User: The target is a MarR family transcriptional regulator from Gemmatimonadota.

Target sequence: MPSQPSLRPFDIAVALRLVLVPEDRYEPLANALATSTSAVHRAVARLQQAGLCGVGTRTVNKEALREFLVHGVRYTFPPVHGPERTGLPTAGAHPALAASLGDQAGPRLVWPSEGGTTRGESLTPLFTGMTRVAQRDSRMHELLATVDLLRVGSDAQREAASALLARQITGDLSAN

Starting binder: SDALFASMNPARQRVVLLYMQLQEERAKKRRVGGPNKKIDDAIGDLEEELAHAQMVLEHVEAAEAARAQQ

Folding the sequences together gives this model.
């Protein structure tokens, strides 16, 4: 076991949810993330220790989060590919990201899920509840797909994802 | 054995290590006999990590099986 505290993939989802609904209370937050309040409390504590949330609040340091996702996430949580499956679209296959990327959308990637209708190469979800979170909130689906694009994308795709993420985090999460 | 462990792919090695750590924490919980925040948090974190590691292993082994059939 490492002696140094470290972020978990789930903590990304907690941070992104807190960007979408600032000051959300622990019970609604846990419900939105399809998990227990205990798991959310532990995740918030890790975010605070990492400097991604303010101590004593659930206020996300948006610039620090953006920097980590753009520059660090592909190294800390590298992608794991699987066989072709049916599921929910992620990365460049997400409709909003595909619309933004055009010709540069790349291969069709999915999280395996009975709730999805897209056929593509599977990409292992960052955490076990990821597809449920995305199914409950389309804004979370788009954000998590953007994170996946930062993990799997070419240089050009990551540059586009970085621009999208900056807009999503700084205040315009519904770019229509 | 050590030889069997060393022969596993890295994803399977991680599942085995997390399972062993979880059993150690569960044993600590039984010896304490009641609520303990540090032990309970460690168990929760290990359960979440193990569930995800098992998902990763499933995908890795499915990909390996698909390639072996070509």
């Amino acid at each position: 076991m490492p002696s140094q505290p470290s972020l978990r993939p789930f903590d990304i989802a907690v941070a992104l949810r807190l960007v979408l609904v600032p000051e959300d209370r622990y019970e609604p937050l846990a419900n939105a993330l399809a998990t227990s309040t205990s798991a959310v409390h532990r995740a918030v504590a890790r975010l605070q220790q990492a400097g991604l949330c303010g101590v004593g609040t659930r206020t996300v340091n948006k610039e620090a989060l953006r920097e980590f996702l753009v520059h660090g996430v592909r190294y800390t949580f590298p992608p794991v590919h699987g066989p072709e499956r049916t599921g929910l679209p992620t990365a460049g296959a997400h409709p909003a990201l595909a619309a933004s990327l055009g010709d540069q959308a790349g291969p069709r990637l999915v999280w395996p899920s009975e709730g999805g209708t897209t056929r593509g190469e599977s990409l292992t979800p960052l955490f076990t509840g990821m597809t449920r979170v995305a199914q409950r909130d389309s804004r979370m689906h788009e954000l998590l797909a953007t994170v996946d694009l930062l993990r799997v994308g070419s240089d050009a795709q990551r540059e586009a994802a970085s621009a999208l993420l900056a807009r999503q985090i700084t205040g315009d999460l519904s770019a229509n | 054995s050590d030889a069997l462990f060393a022969s596993m792919n890295p994803a399977r090695q991680r599942v085995v290590l997390l399972y062993m750590q979880l059993q150690e924490e569960r044993a600590k919980k039984r010896r304490v006999g009641g609520p303990n925040k540090k032990i309970d948090d460690a168990i929760g974190d290990l359960e979440e990590e193990l569930a995800h590691a098992q998902m990763v292993l499933e995908h890795v082994e499915a990909a390996e099986a698909a390639r072996a059939q070509q």

Model: Every structure and outcome here is predicted, and none comes from measurement.

User: Does the binder substitution A62->T weaken binding, as my colleague thinks?

Model: Yes, predicted binding is weaker, so the starting design remains the template, our best so far. Both alanine and threonine rest against target P83 from the binder's third helix. The branched, polar side chain may fit less comfortably, but the contacts show no clear cause.

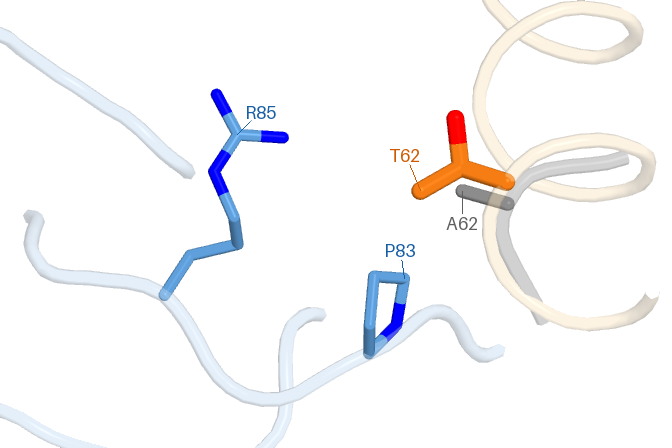
A62->T beside target P83 and R85, with the old side chain gray, the new one orange and target residues blue. Throughout, dashed lines are the polar contacts of just the one model drawn; only those that persist from model to model count as bonds in the text.

User: Is E48->M/E49->D bad news for binding?

Model: No, it is predicted to be good news, and this variant becomes the template. Binder position 48 trades a salt bridge with target R42 for packing against F10, while D49 keeps the salt bridge E49 made with target R8. Methionine plausibly suits the aromatic ring, though neither substitution is tested alone.

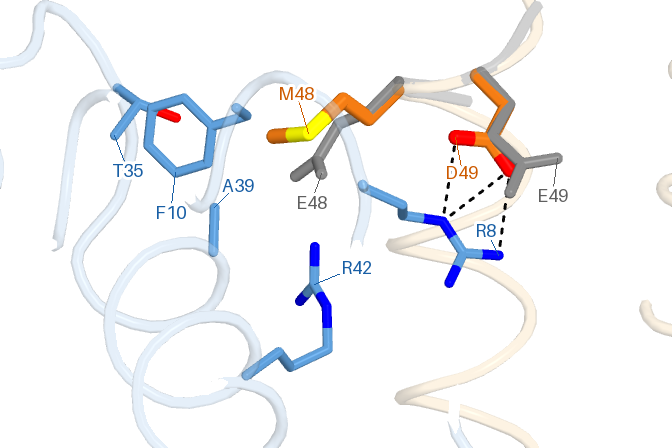
E48->M/E49->D with target R8, F10 and R42.

User: Does H59->N tend to improve or spoil binding?

Model: Neither, by prediction, so the template keeps H59. Histidine packs against target P112 and T124 and hydrogen-bonds to T124. Asparagine gives up the packing but hydrogen-bonds to both S122 and T124, which may balance the loss.

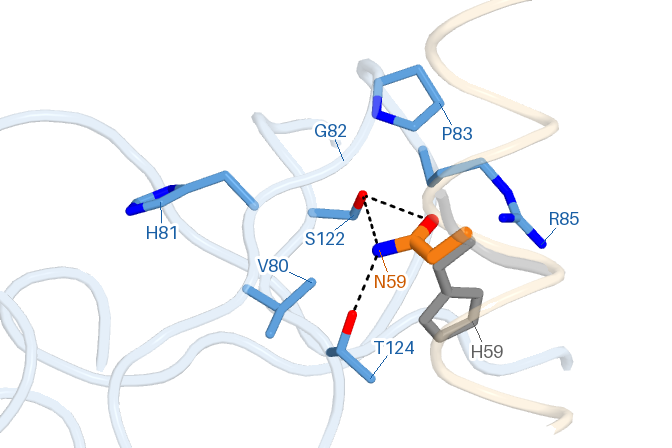
H59->N with target S122 and T124.

User: Is M55->F tolerated without loss of affinity?

Model: No, predicted affinity falls sharply, and M55 stays. Methionine lies against the target loop at T124, P125 and T128. Phenylalanine loses T128, and binder H59 loses its hydrogen bond to T124. A rigid ring probably cannot follow this loop as a flexible chain does.

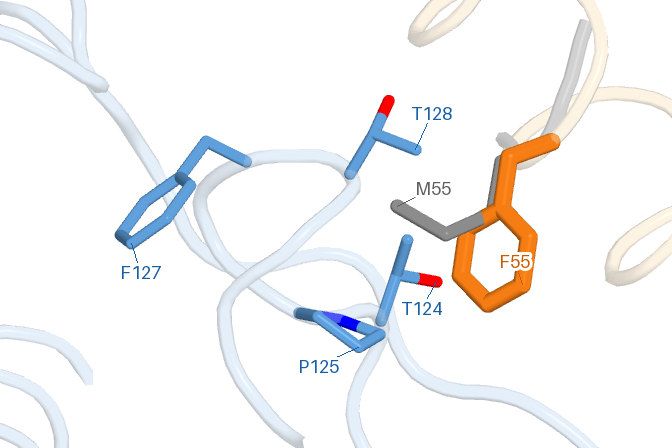
M55->F with target T124, P125 and T128.

User: Would M55->Y/V60->W be a stronger or a weaker candidate?

Model: Much weaker, the prediction suggests, so it is dropped. In the template, binder M55 fits against the target loop and V60 only grazes target V80. The variant has no reliable placement, so its contacts cannot be read. Another ring at 55 may be the trouble, but the tryptophan could contribute.

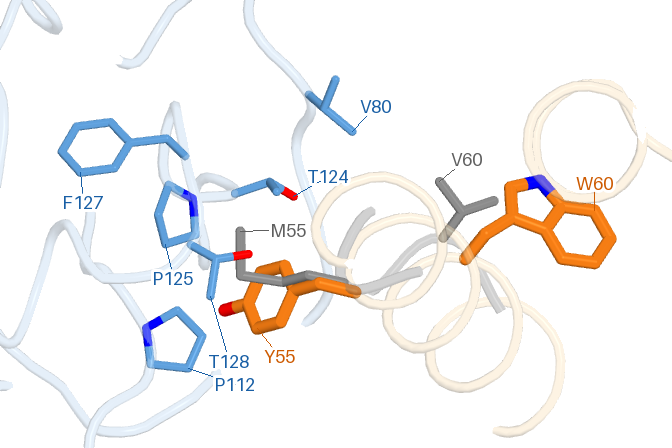
M55->Y/V60->W with target V80, T124, P125 and T128.

User: My colleague expects D45->E/A66->I to bind more poorly than the template. Does it?

Model: Yes, far more poorly in the model, and it is set aside. Binder E45 keeps the salt bridges of D45 to target R42 and R46 and adds one to R8. I66 packs against target P83, which alanine hardly reached. These apparent gains leave the decline unexplained.

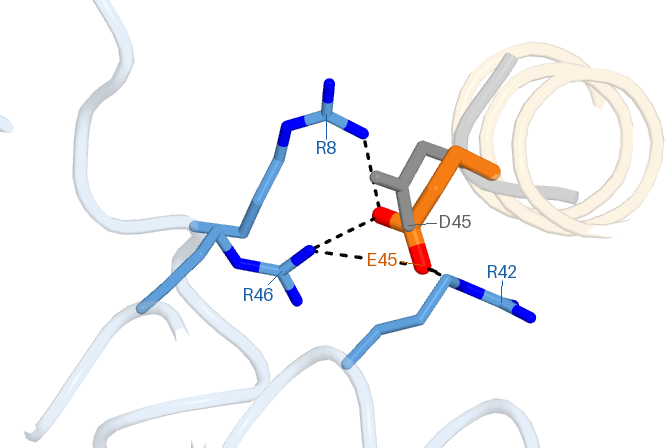
D45->E with target R8, R42 and R46.

User: Does D41->T/A63->I spell trouble for binding?

Model: Yes, a large loss is predicted, so the template stands. Binder T41 still touches target R42, and I63 extends the contact of alanine from target G82 to P83. Binder M55 gains target F127, while D45 stops packing against R42. Removing an acid beside arginine may hurt, but the substitutions cannot be separated.

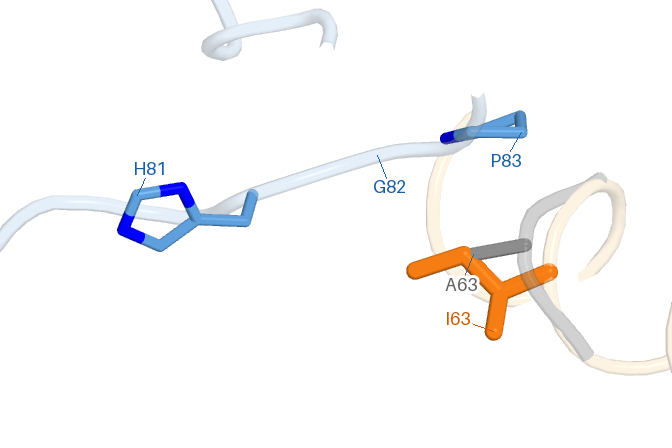
A63->I with target G82 and P83.

User: Does D49->S/A51->S help or harm binding?

Model: It is predicted to harm it greatly and is discarded. In the template, binder D49 pairs with target R8, and A51 just brushes target T128. Serine cannot form that salt bridge, a possible cause, although the variant's position on the target is too uncertain to tell.

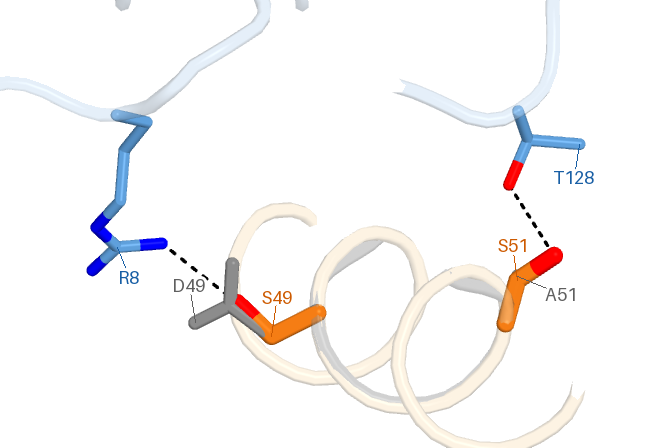
D49->S/A51->S with target R8 and T128.

User: Can the binder take D41->A/M55->F and keep its affinity?

Model: No, computed affinity drops steeply, and neither is kept. Binder D41 normally leans on target R42 and M55 on the loop around P125, but this variant settles into no dependable arrangement. M55->F is damaging alone, so this says little about D41->A.

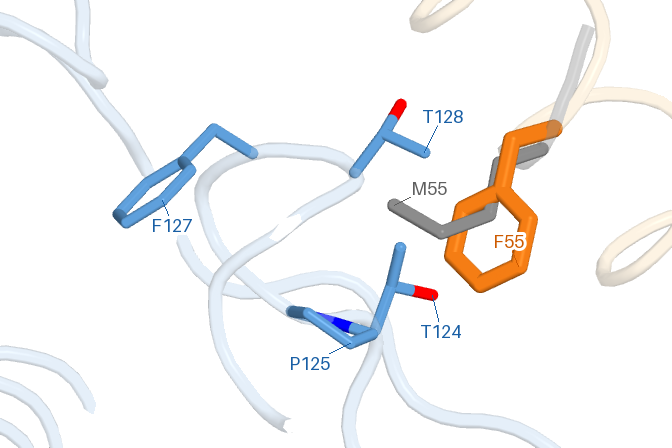
M55->F with target T124, P125 and T128.

User: Would H59->M make a stronger or a weaker candidate?

Model: Stronger, by prediction, and it becomes the template. Methionine retains the packing of histidine on target P112 and T124 and also reaches V80, G82 and S122. This broader fit seems to outweigh losing the hydrogen bond to T124 and the contact of binder A63 with G82.

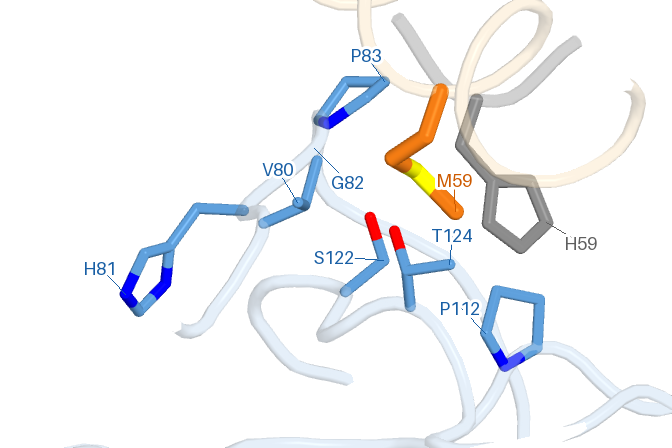
H59->M with target V80, G82, P112, S122 and T124.

User: Is it true, as my colleague suspects, that H52->D/A63->Q binds less well?

Model: No, it is predicted to bind more strongly and is the new template. Binder H52 hydrogen-bonds to the backbone of target P125 and L126 and packs on L126 and F127. D52 keeps F127 and instead hydrogen-bonds to T128, including its backbone, a role that suits a short carboxylate.

Binder Q63 rests on target G82, which A63 was only skimming. Binder M48 also gains target R8, and M55 gains F127. The credit belongs to the pair.

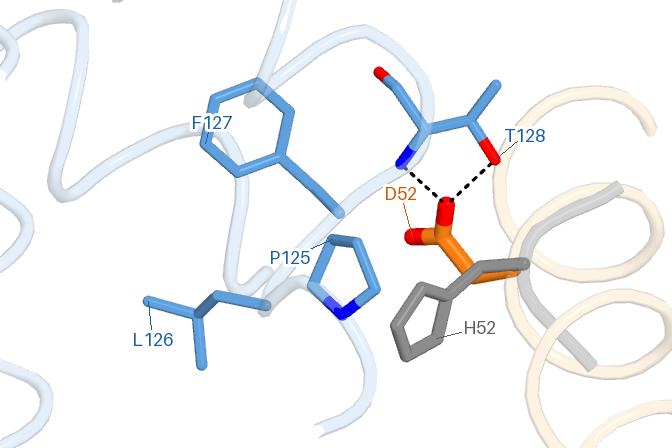
H52->D with target P125, L126, F127 and T128.

User: Is D45->E/D52->H bad news for the binder?

Model: Yes, predicted binding declines, so D45 and D52 stay. Binder H52 returns to the backbone of target P125 and L126, giving up the T128 hydrogen bonds. E45 again adds a salt bridge to target R8, and D41 gains one to R42.

However, binder M48, M55 and M59 lose target R8, F127 and V80, respectively. The lost packing may outweigh the extra charge pairs, and either substitution could be responsible.

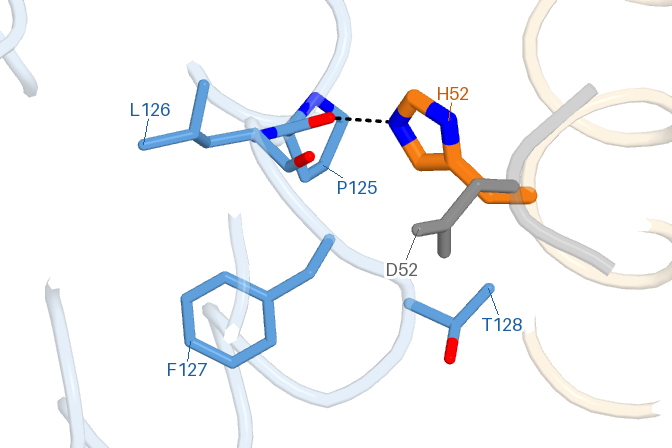
D52->H with target P125, L126, F127 and T128.

User: Does E25->M tend to improve or spoil binding?

Model: Neither, in the model, so E25 stays. This position lies in the binder's second helix, where neither side chain makes lasting contact with the target.

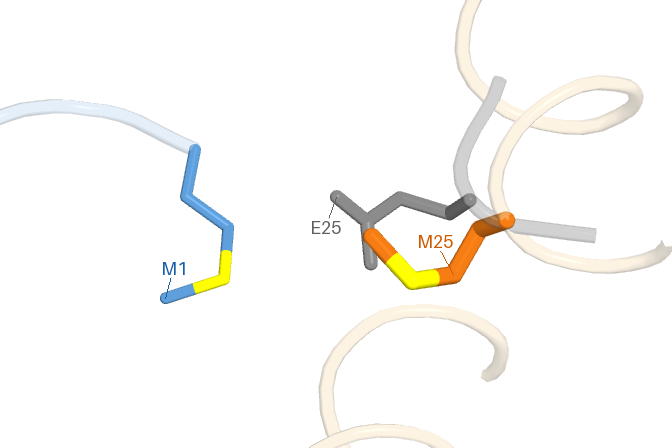
E25->M with target M1.

User: Is M59->H tolerated without loss of affinity?

Model: No, predicted affinity falls, and the template keeps M59. Histidine packs on target P112 and T124 but gives up V80, G82 and S122. This reversal supports the idea that methionine fills the patch better.

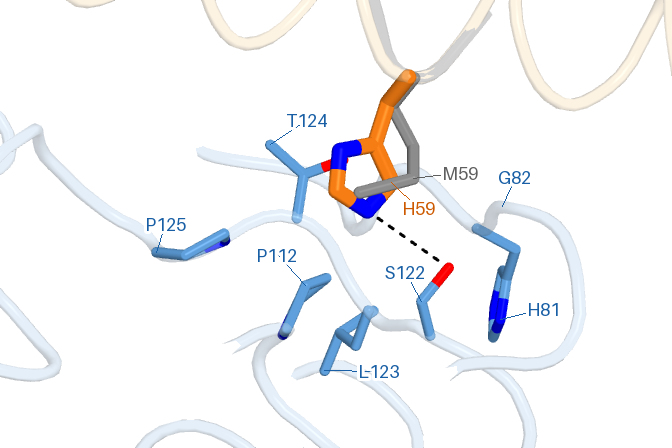
M59->H with target G82, P112, S122 and T124.

User: Is M59->L/Q63->N a stronger or a weaker candidate?

Model: Weaker, as modelled, so it is not adopted. Of the target residues that binder M59 covers, leucine keeps only T124. Binder N63 retains target G82 and adds a hydrogen bond to the H81 backbone. Leucine may lack the necessary reach, though its effect is not isolated.

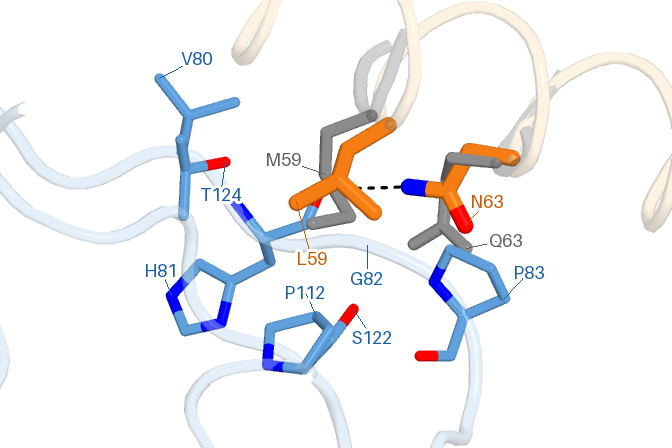
M59->L/Q63->N with target H81, G82, P112 and T124.

User: My colleague thinks Q21->F/D45->Y binds more poorly than the template. Is that so?

Model: Yes, predicted binding is far poorer, and the template is unchanged. Binder Q21, in the second helix, has no stable target contact, whereas D45 forms salt bridges with target R42 and R46. Tyrosine lacks that charge, a plausible cause, but the variant cannot be placed with confidence.

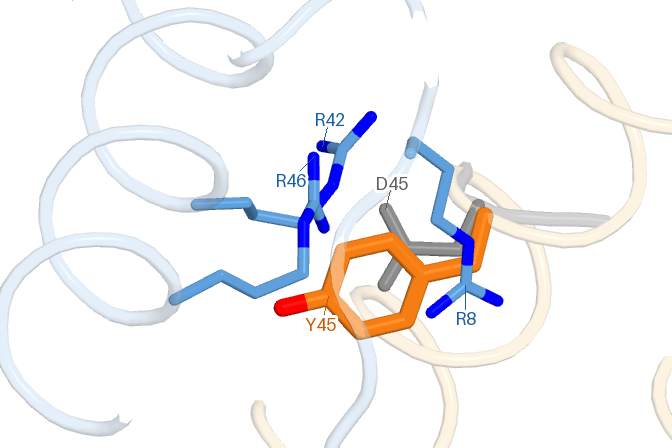
D45->Y with target R8, R42 and R46, the variant laid onto the template's pose.

User: Which design is best overall?

Model: The one carrying E48->M/E49->D/H52->D/H59->M/A63->Q. It is predicted to bind far better than the starting design, with a confidently modelled interface.

Final binder: SDALFASMNPARQRVVLLYMQLQEERAKKRRVGGPNKKIDDAIGDLEMDLADAQMVLEMVEAQEAARAQQ

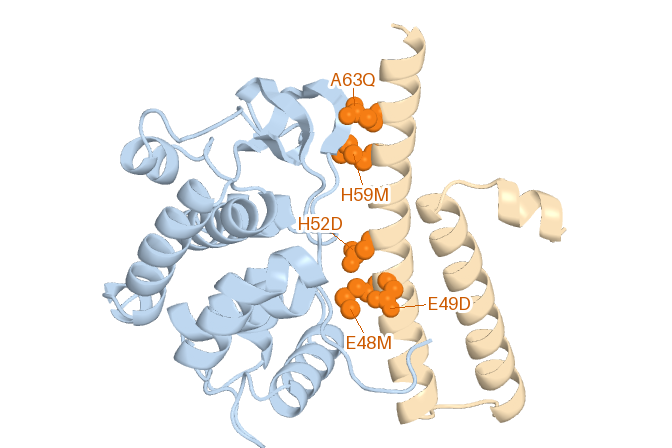
The final complex, with the target pale blue, the binder pale orange and side chains that differ from the start as orange spheres.

User: What does this target want from a binder?

Model: The predictions favor one helix presenting acids to the target's arginines and flexible hydrophobic chains to its neighboring surfaces. Binder D41 and D45 face target R42, D45 also pairs with R46, and D49 pairs with R8. Binder M48 covers target F10 and R8, while D52 hydrogen-bonds to T128. Support for these choices comes from paired substitutions.

The clearest evidence favors methionine at binder 55, against the target loop from T124 to T128, and at 59, spanning target V80, G82, P112, S122 and T124. Binder V56, A62 and Q63 complete the interface against target V80, P83 and G82, respectively.

The predictions argue against aromatic rings at binder 55 and threonine at 62. Less directly, they discourage leucine at 59, lengthening D45, and removing the acids at 41, 45 or 49.